Tuning a minibinder against a halobacterial ArsR-type protein

How can a small protein complement a surface that mixes greasy side chains, charges of both signs and exposed backbone? This site on an HTH arsR-type domain-containing protein from Halobacteria poses that problem. Its nonpolar groups favor burial, while its polar groups give up water at a cost unless they find new partners.

Target sequence: MATTQAPDEEAYADGTPIVELLGDSARVKLLSVFAGKRSREFTISELAENAGISRKSVYNHVDELVEFGVAQPIEAGSGTRYRTAETAVAQKLFELDGVTLQRLVE

Starting binder, 78 residues: NEIIVPNLNSYRESGLVRGVRGTPEQVEEFIEDLKAVAEEKKAEGEEASVEGDNVTVSAETLEDVQHSFFRRLIRRKR

Predicted structure:
């Protein structure tokens, strides 16, 4: 089941530093989920819920994020899940999220 | 999911939550949020507790509390 939504019942990606910085396209919303929720593994449905986009949109974008090293697939008995990859690209994305957050809260 | 044990005095001493500097008042607000969510998770049967300055929670829970806290701070600046 998808993790906790924000208190305002918005999708996780809504209003995150990455989305505020780069825009609220479906791809950027998905990017934001992997930037900020690094302790999680997600099904397609959970990614859609957290990013605030359709399952079709997740399906259309997630392979690109795997190719760029933002996400990595995890094969389970019940199907493929995804988590933030352990790459330099993903690490820099996390750091960008953090420095942007600092600017937004100053 | 990974279980972690953040120490509350570390937040007070550093002034940092997730590497982001807050005022003493903001840090105390975060601490109270984290303690409240840990107690809620404990009541739900998860591996969570508040014992002195040590809070036990999942890494996912900590991330959720941090996210909620920062979203609230960002919105207050407007």
């Amino acid at each position: 089941m998808a993790t906790t939504q924000a208190p305002d019942e918005e999708a996780y990606a809504d209003g995150t530093p990455i989305v505020e910085l780069l825009g609220d396209s479906a791809r950027v919303k998905l990017l934001s989920v992997f930037a900020g929720k690094r302790s999680r593994e997600f099904t397609i449905s959970e990614l859609a819920e957290n990013a605030g986009i359709s399952r079709k949109s997740v399906y259309n974008h997630v392979d690109e994020l795997v190719e760029f090293g933002v996400a990595q697939p995890i094969e389970a008995g019940s199907g493929t899940r995804y988590r933030t990859a352990e790459t330099a690209v993903a690490q820099k994305l996390f750091e960008l999220d953090g420095v942007t957050l600092q600017r937004l809260v100053e | 999911n990974e279980i972690i044990v953040p120490n509350l005095n570390s937040y007070r001493e550093s002034g940092l939550v997730r590497g982001v500097r807050g005022t003493p008042e903001q840090v105390e607000e975060f601490i109270e949020d984290l303690k409240a969510v840990a107690e809620e998770k404990k009541a739900e049967g998860e591996e969570a507790s508040v014992e002195g300055d040590n809070v036990t929670v999942s890494a996912e829970t900590l991330e959720d509390v941090q996210h909620s806290f920062f979203r609230r701070l960002i919105r207050r600046k407007r």

Every structure and binding outcome here comes from computation, not measurement. Each mutant is made from the running best, initially the starting binder, and compared with it. Mutations are carried forward only when the mutant ranks higher.

What does Arg71Val do in the binder's third helix?

Prediction: The mutant ranks lower. Arg71 forms a salt bridge with target Glu10 and hydrogen bonds to the backbone of target Ala11, Tyr12 and Asp14. With valine, the binder cannot be placed reliably, probably because a short hydrocarbon supplies neither the charge nor the hydrogen bond donors.

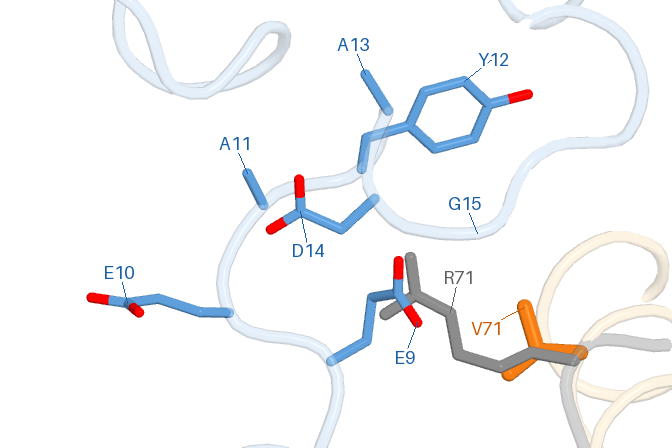
Arg71Val, with the old side chain gray, the new one orange and target residues, including Glu10, Ala11, Tyr12 and Asp14, blue. Only one of the repeated predictions is pictured each time, with dashes for its possible hydrogen bonds; a bond that most other predictions lack is treated as absent in the text.

How does Asp64Asn, in the same helix, fare?

Prediction: It ranks lower. Asp64 only grazes target Lys37, yet its neutral counterpart leaves the binding mode uncertain. Lost attraction to the lysine may contribute, though so slight a contact explains little.

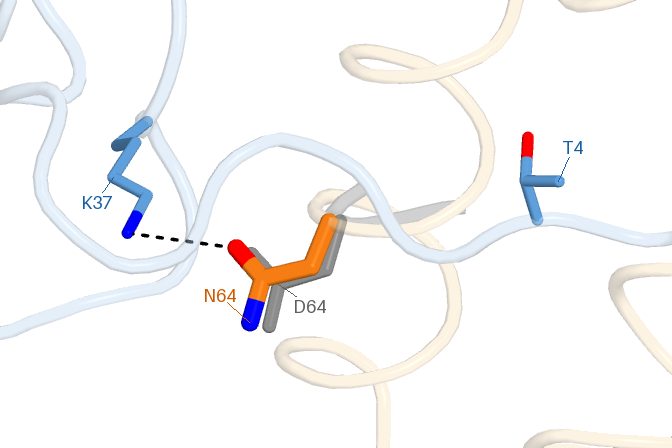
Asp64Asn beside target Thr4 and Lys37.

What follows from Lys77Val, at the end of that helix?

Prediction: The design ranks lower. Lys77 lies against target Val105 and Glu106 and hydrogen bonds to their backbone. The mutant yields no dependable complex, suggesting that a long side chain with a polar tip matters here.

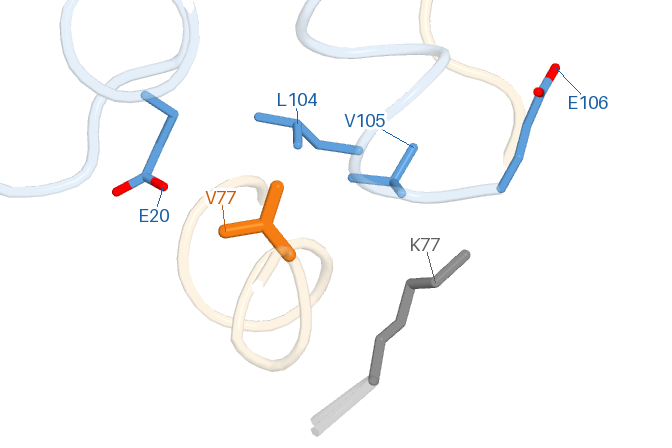
Lys77Val laid onto the earlier design's pose, near target Val105 and Glu106.

Where does Glu63Gln, also in the third helix, leave the design?

Prediction: Lower than the running best. Glu63 rests against target Lys37 and Ser39, hydrogen bonding to both the backbone and side chain of the serine. Glutamine has similar reach, but the binder's placement becomes uncertain, so the negative charge appears important beside this basic loop.

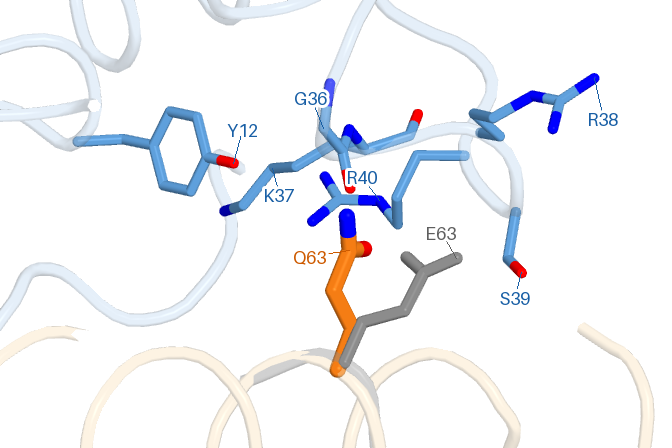
Glu63Gln laid onto the earlier design's pose, near target Lys37, Arg38 and Ser39.

And Glu63Tyr at the same position?

Prediction: This mutant ranks lower, with no well-defined complex. Tyrosine can hydrogen bond, but its bulky neutral ring probably cannot reproduce the way the carboxylate meets target Ser39.

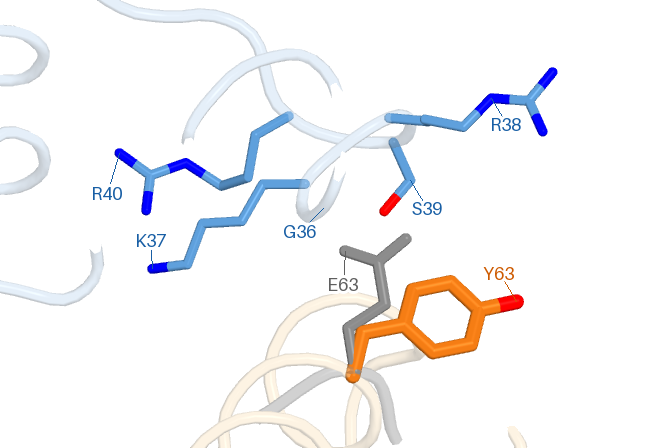
Glu63Tyr with target residues Gly36 through Arg40.

What is the effect of Gly19Tyr, in a binder loop?

Prediction: It ranks lower. Gly19 has no lasting contact with the target, and the mutant has no reliable docking position. Its binder neighbors do make contact, Arg18 with target Phe94 and Asp97, and Val20 with target Leu101 and Gln102. A ring between them may crowd or reshape the loop.

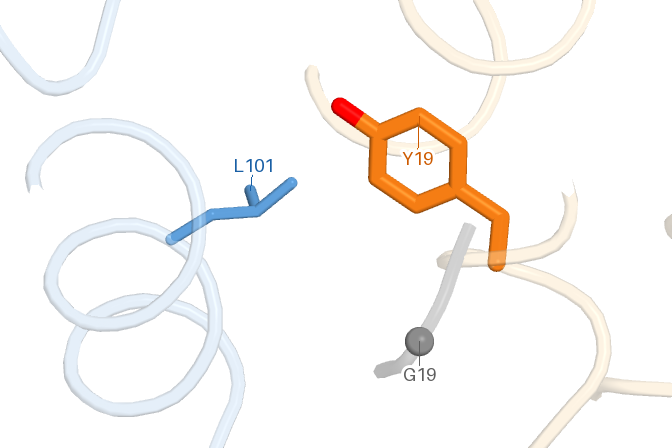
Gly19Tyr laid onto the earlier design's pose, near target Leu101.

How does Val57Ile, in the loop before the third helix, compare?

Prediction: The mutant ranks higher and becomes the running best. Neither residue steadily touches the target, so contacts do not explain the gain. The extra carbon might improve packing within the binder.

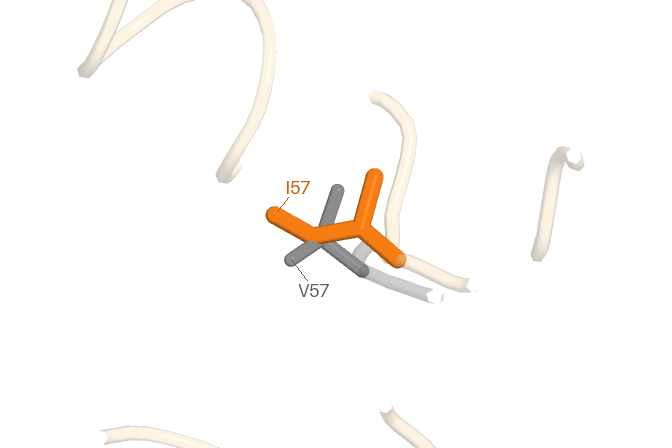
Val57Ile, with no target residue close enough to be drawn.

What happens with Arg75Lys in the third helix?

Prediction: It ranks higher, and Lys75 is carried forward with Ile57. Lysine keeps the salt bridge that arginine makes with target Glu10, while binder Arg78 gains one with target Glu20. That added pairing may account for the improvement.

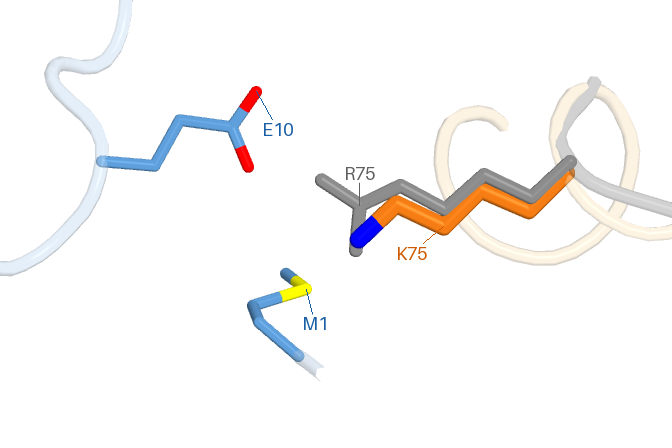
Arg75Lys beside target Met1 and Glu10.

What comes of Thr61Glu, early in the third helix?

Prediction: The design ranks lower. Neither threonine nor glutamate engages the target consistently, leaving no direct explanation. One possibility is repulsion from the binder's own Glu60 and Asp64.

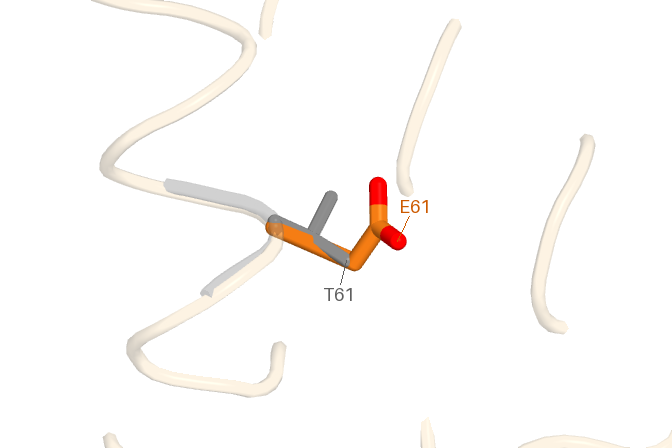
Thr61Glu, with no target residue within drawing range.

How does the loop mutation Val20Arg fare?

Prediction: It ranks far lower. Val20 nestles against Leu101 and Gln102 on a target helix, whereas the arginine mutant finds no convincing placement. A long, charged side chain is probably hard to accommodate where a compact nonpolar one covers the leucine.

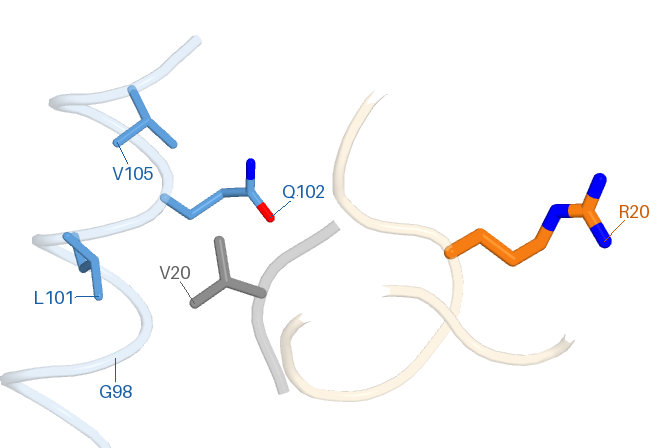
Val20Arg laid onto the earlier design's pose, near target Gly98, Leu101, Gln102 and Val105.

What do the loop mutations Asn1Gln/Gly22Leu do together?

Prediction: The pair ranks higher, and both join the running best. Gln1 brushes target Ser39, where Asn1 has no stable contact, and binder position 22 has no steady partner before or after. Elsewhere, binder Arg18 gains a hydrogen bond to the backbone of target Phe94, and binder Phe70 reaches target Val105. Binder Glu60 regains the salt bridge to target Arg40 seen at the start but leaves target Ser39, and binder Ile74 loses touch with target Leu101. The benefit may be indirect, and neither mutation can be credited alone.

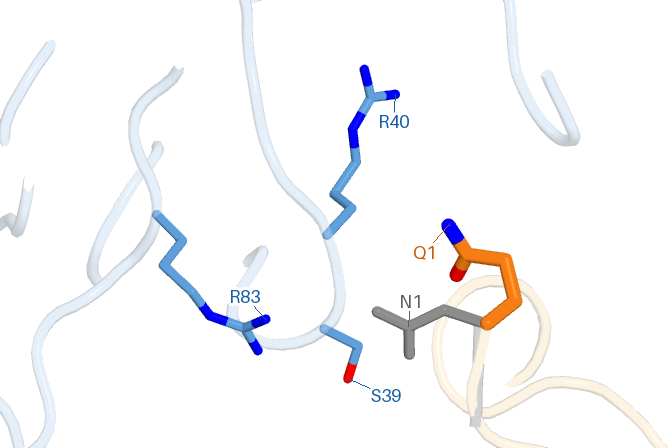
Asn1Gln with target Ser39, Arg40 and Arg83.

Where does Leu73Tyr, in the third helix, rank?

Prediction: Far lower than the running best. Both side chains lean on target Val105, but in the mutant binder Lys77 no longer rests against target Glu106. The larger, more polar ring may disturb this end of the interface, although the contact change seems small for such a drop.

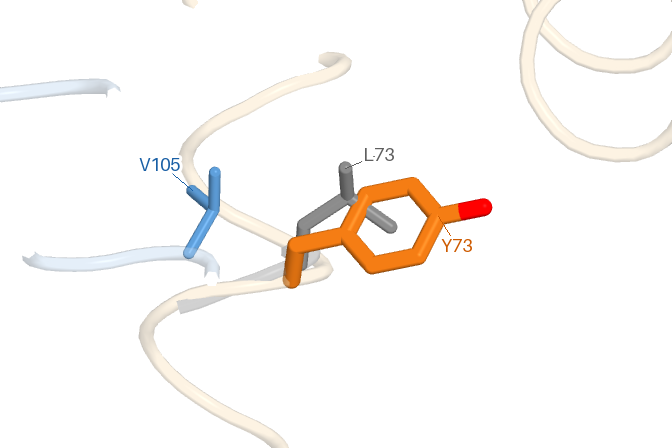
Leu73Tyr beside target Val105.

What about the combination Glu60Tyr/Leu73Tyr in that helix?

Prediction: This also ranks far lower. Tyr60 lies against target Ser39 and Arg40 without glutamate's salt bridge to the arginine, and Tyr73 still meets target Val105. The binder shifts, bringing its Ile74 against target Pro17 and Leu101. Binder Arg18 and Lys77 lose their hydrogen bonds to the backbone of target Phe94 and Val105, respectively, and binder Lys75 loses its bridge to target Glu10. Since Leu73Tyr alone causes a large drop, the share due to Glu60Tyr is unclear.

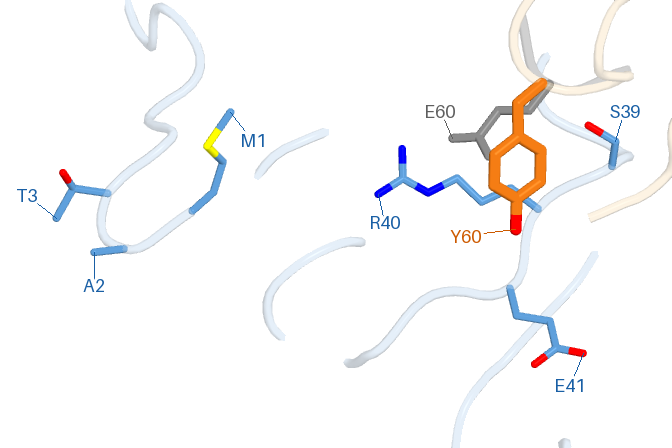
Glu60Tyr with target residues including Ser39, Arg40 and Glu41.

How does the design respond to the loop mutation Arg18Val?

Prediction: It ranks far lower. Arg18 lies along target Phe94, hydrogen bonds to its backbone and pairs with target Asp97. Valine holds none of these contacts. Arginine seems to suit this spot by combining a long stem for packing with a charged, hydrogen-donating tip.

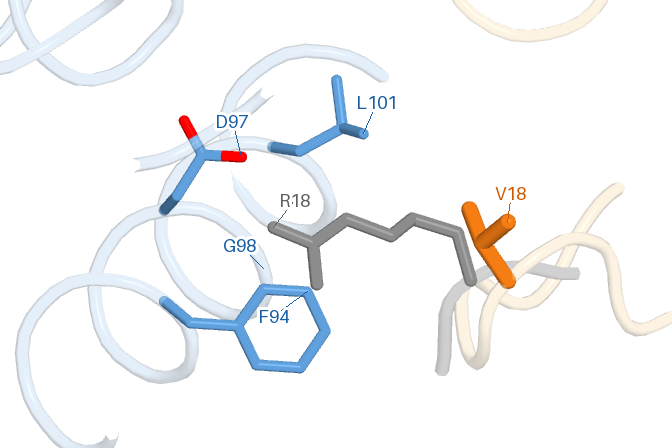
Arg18Val with target Phe94, Asp97, Gly98 and Leu101.

What results from Ile74Phe in the third helix?

Prediction: The mutant ranks far lower. Ile74 touches target Leu104, and phenylalanine adds target Pro17, Leu101 and Val105, but binder Arg18 loses its hydrogen bond to the backbone of target Phe94. The ring may wedge the partners out of alignment, so wider nonpolar contact need not improve predicted binding.

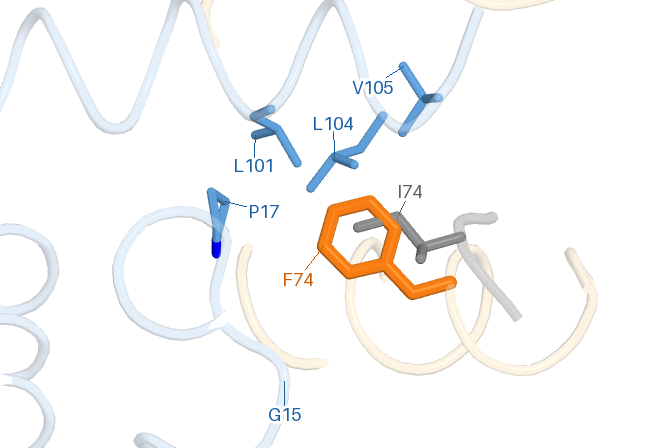
Ile74Phe among target Pro17, Leu101, Leu104 and Val105.

How does Glu63Val, in the same helix, compare?

Prediction: It ranks far lower. In the running best, Glu63 fits against target Lys37, Arg38 and Ser39, hydrogen bonding to the backbone of Arg38 and Ser39 and to the serine hydroxyl. Valine merely skims target Gly36, and binder Arg18 loses its packing and hydrogen bond with target Phe94. Removing this polar anchor appears to unsettle other parts of the interface.

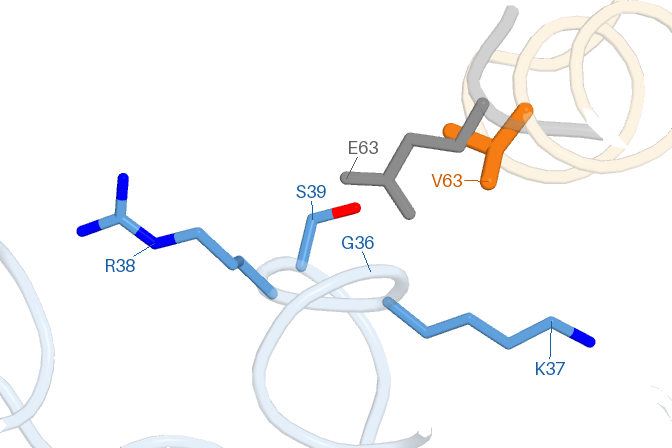
Glu63Val with target Gly36, Lys37, Arg38 and Ser39.

And what does Glu63Asp do there?

Prediction: This mutant too ranks far lower. Aspartate keeps the charge but is one carbon shorter, and it only grazes target Lys37, without glutamate's hydrogen bonds. Binder Arg18 lets go of target Phe94, and binder Glu60 no longer lies against target Arg40. New contacts, from binder His67 to the backbone of target Tyr12 and from binder Ile74 to target Pro17 and Leu101, do not compensate. Taken with glutamine, tyrosine and valine, this suggests that the position needs both charge and reach.

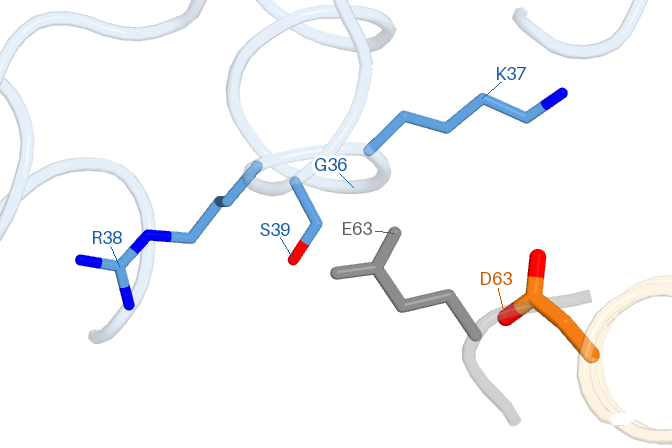
Glu63Asp with target Gly36, Lys37, Arg38 and Ser39.

The best design overall carries Asn1Gln/Gly22Leu/Val57Ile/Arg75Lys. It ranks far higher than the start, and its interface is predicted with confidence.

Final sequence: QEIIVPNLNSYRESGLVRGVRLTPEQVEEFIEDLKAVAEEKKAEGEEASVEGDNVTISAETLEDVQHSFFRRLIKRKR

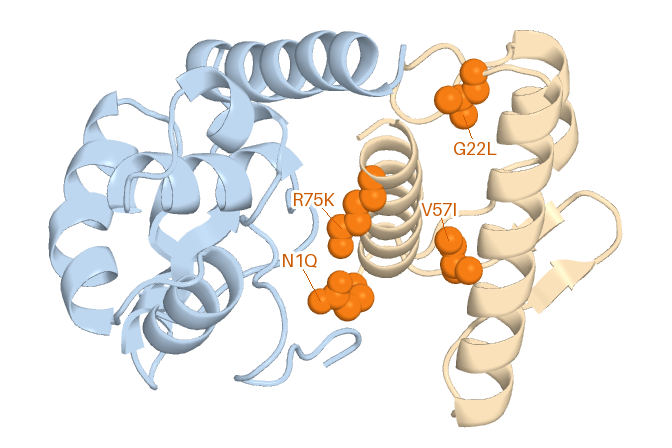
The whole final complex, with the target pale blue, the binder pale orange and side chains that differ from the start as orange spheres.

The predictions favor a binder whose long, charged side chains match the local charge and reach the target's backbone. Binder Arg18 serves target Phe94 and Asp97, binder Glu63 the target loop from Lys37 to Ser39, binder Arg71 the target loop from Glu10 to Asp14, and binder Lys77 target Val105 and Glu106. Salt bridges from binder Glu60, Lys75 and Arg78 to target Arg40, Glu10 and Glu20, respectively, accompany them.

Against the target helix from Leu101 to Val105, the predictions favor aliphatic side chains at binder Val20, Leu73 and Ile74. Binder Phe70 shares that patch, binder His67 meets target Tyr12, and binder Arg21 makes a backbone hydrogen bond to target Gln102, though no mutant tests these positions. The gains come from conservative changes or positions with little target contact. The changes to avoid are shortening or neutralizing the charged anchors, neutralizing binder Asp64, placing arginine at binder position 20 or glutamate at 61, and introducing aromatic rings at binder positions 19, 73 or 74.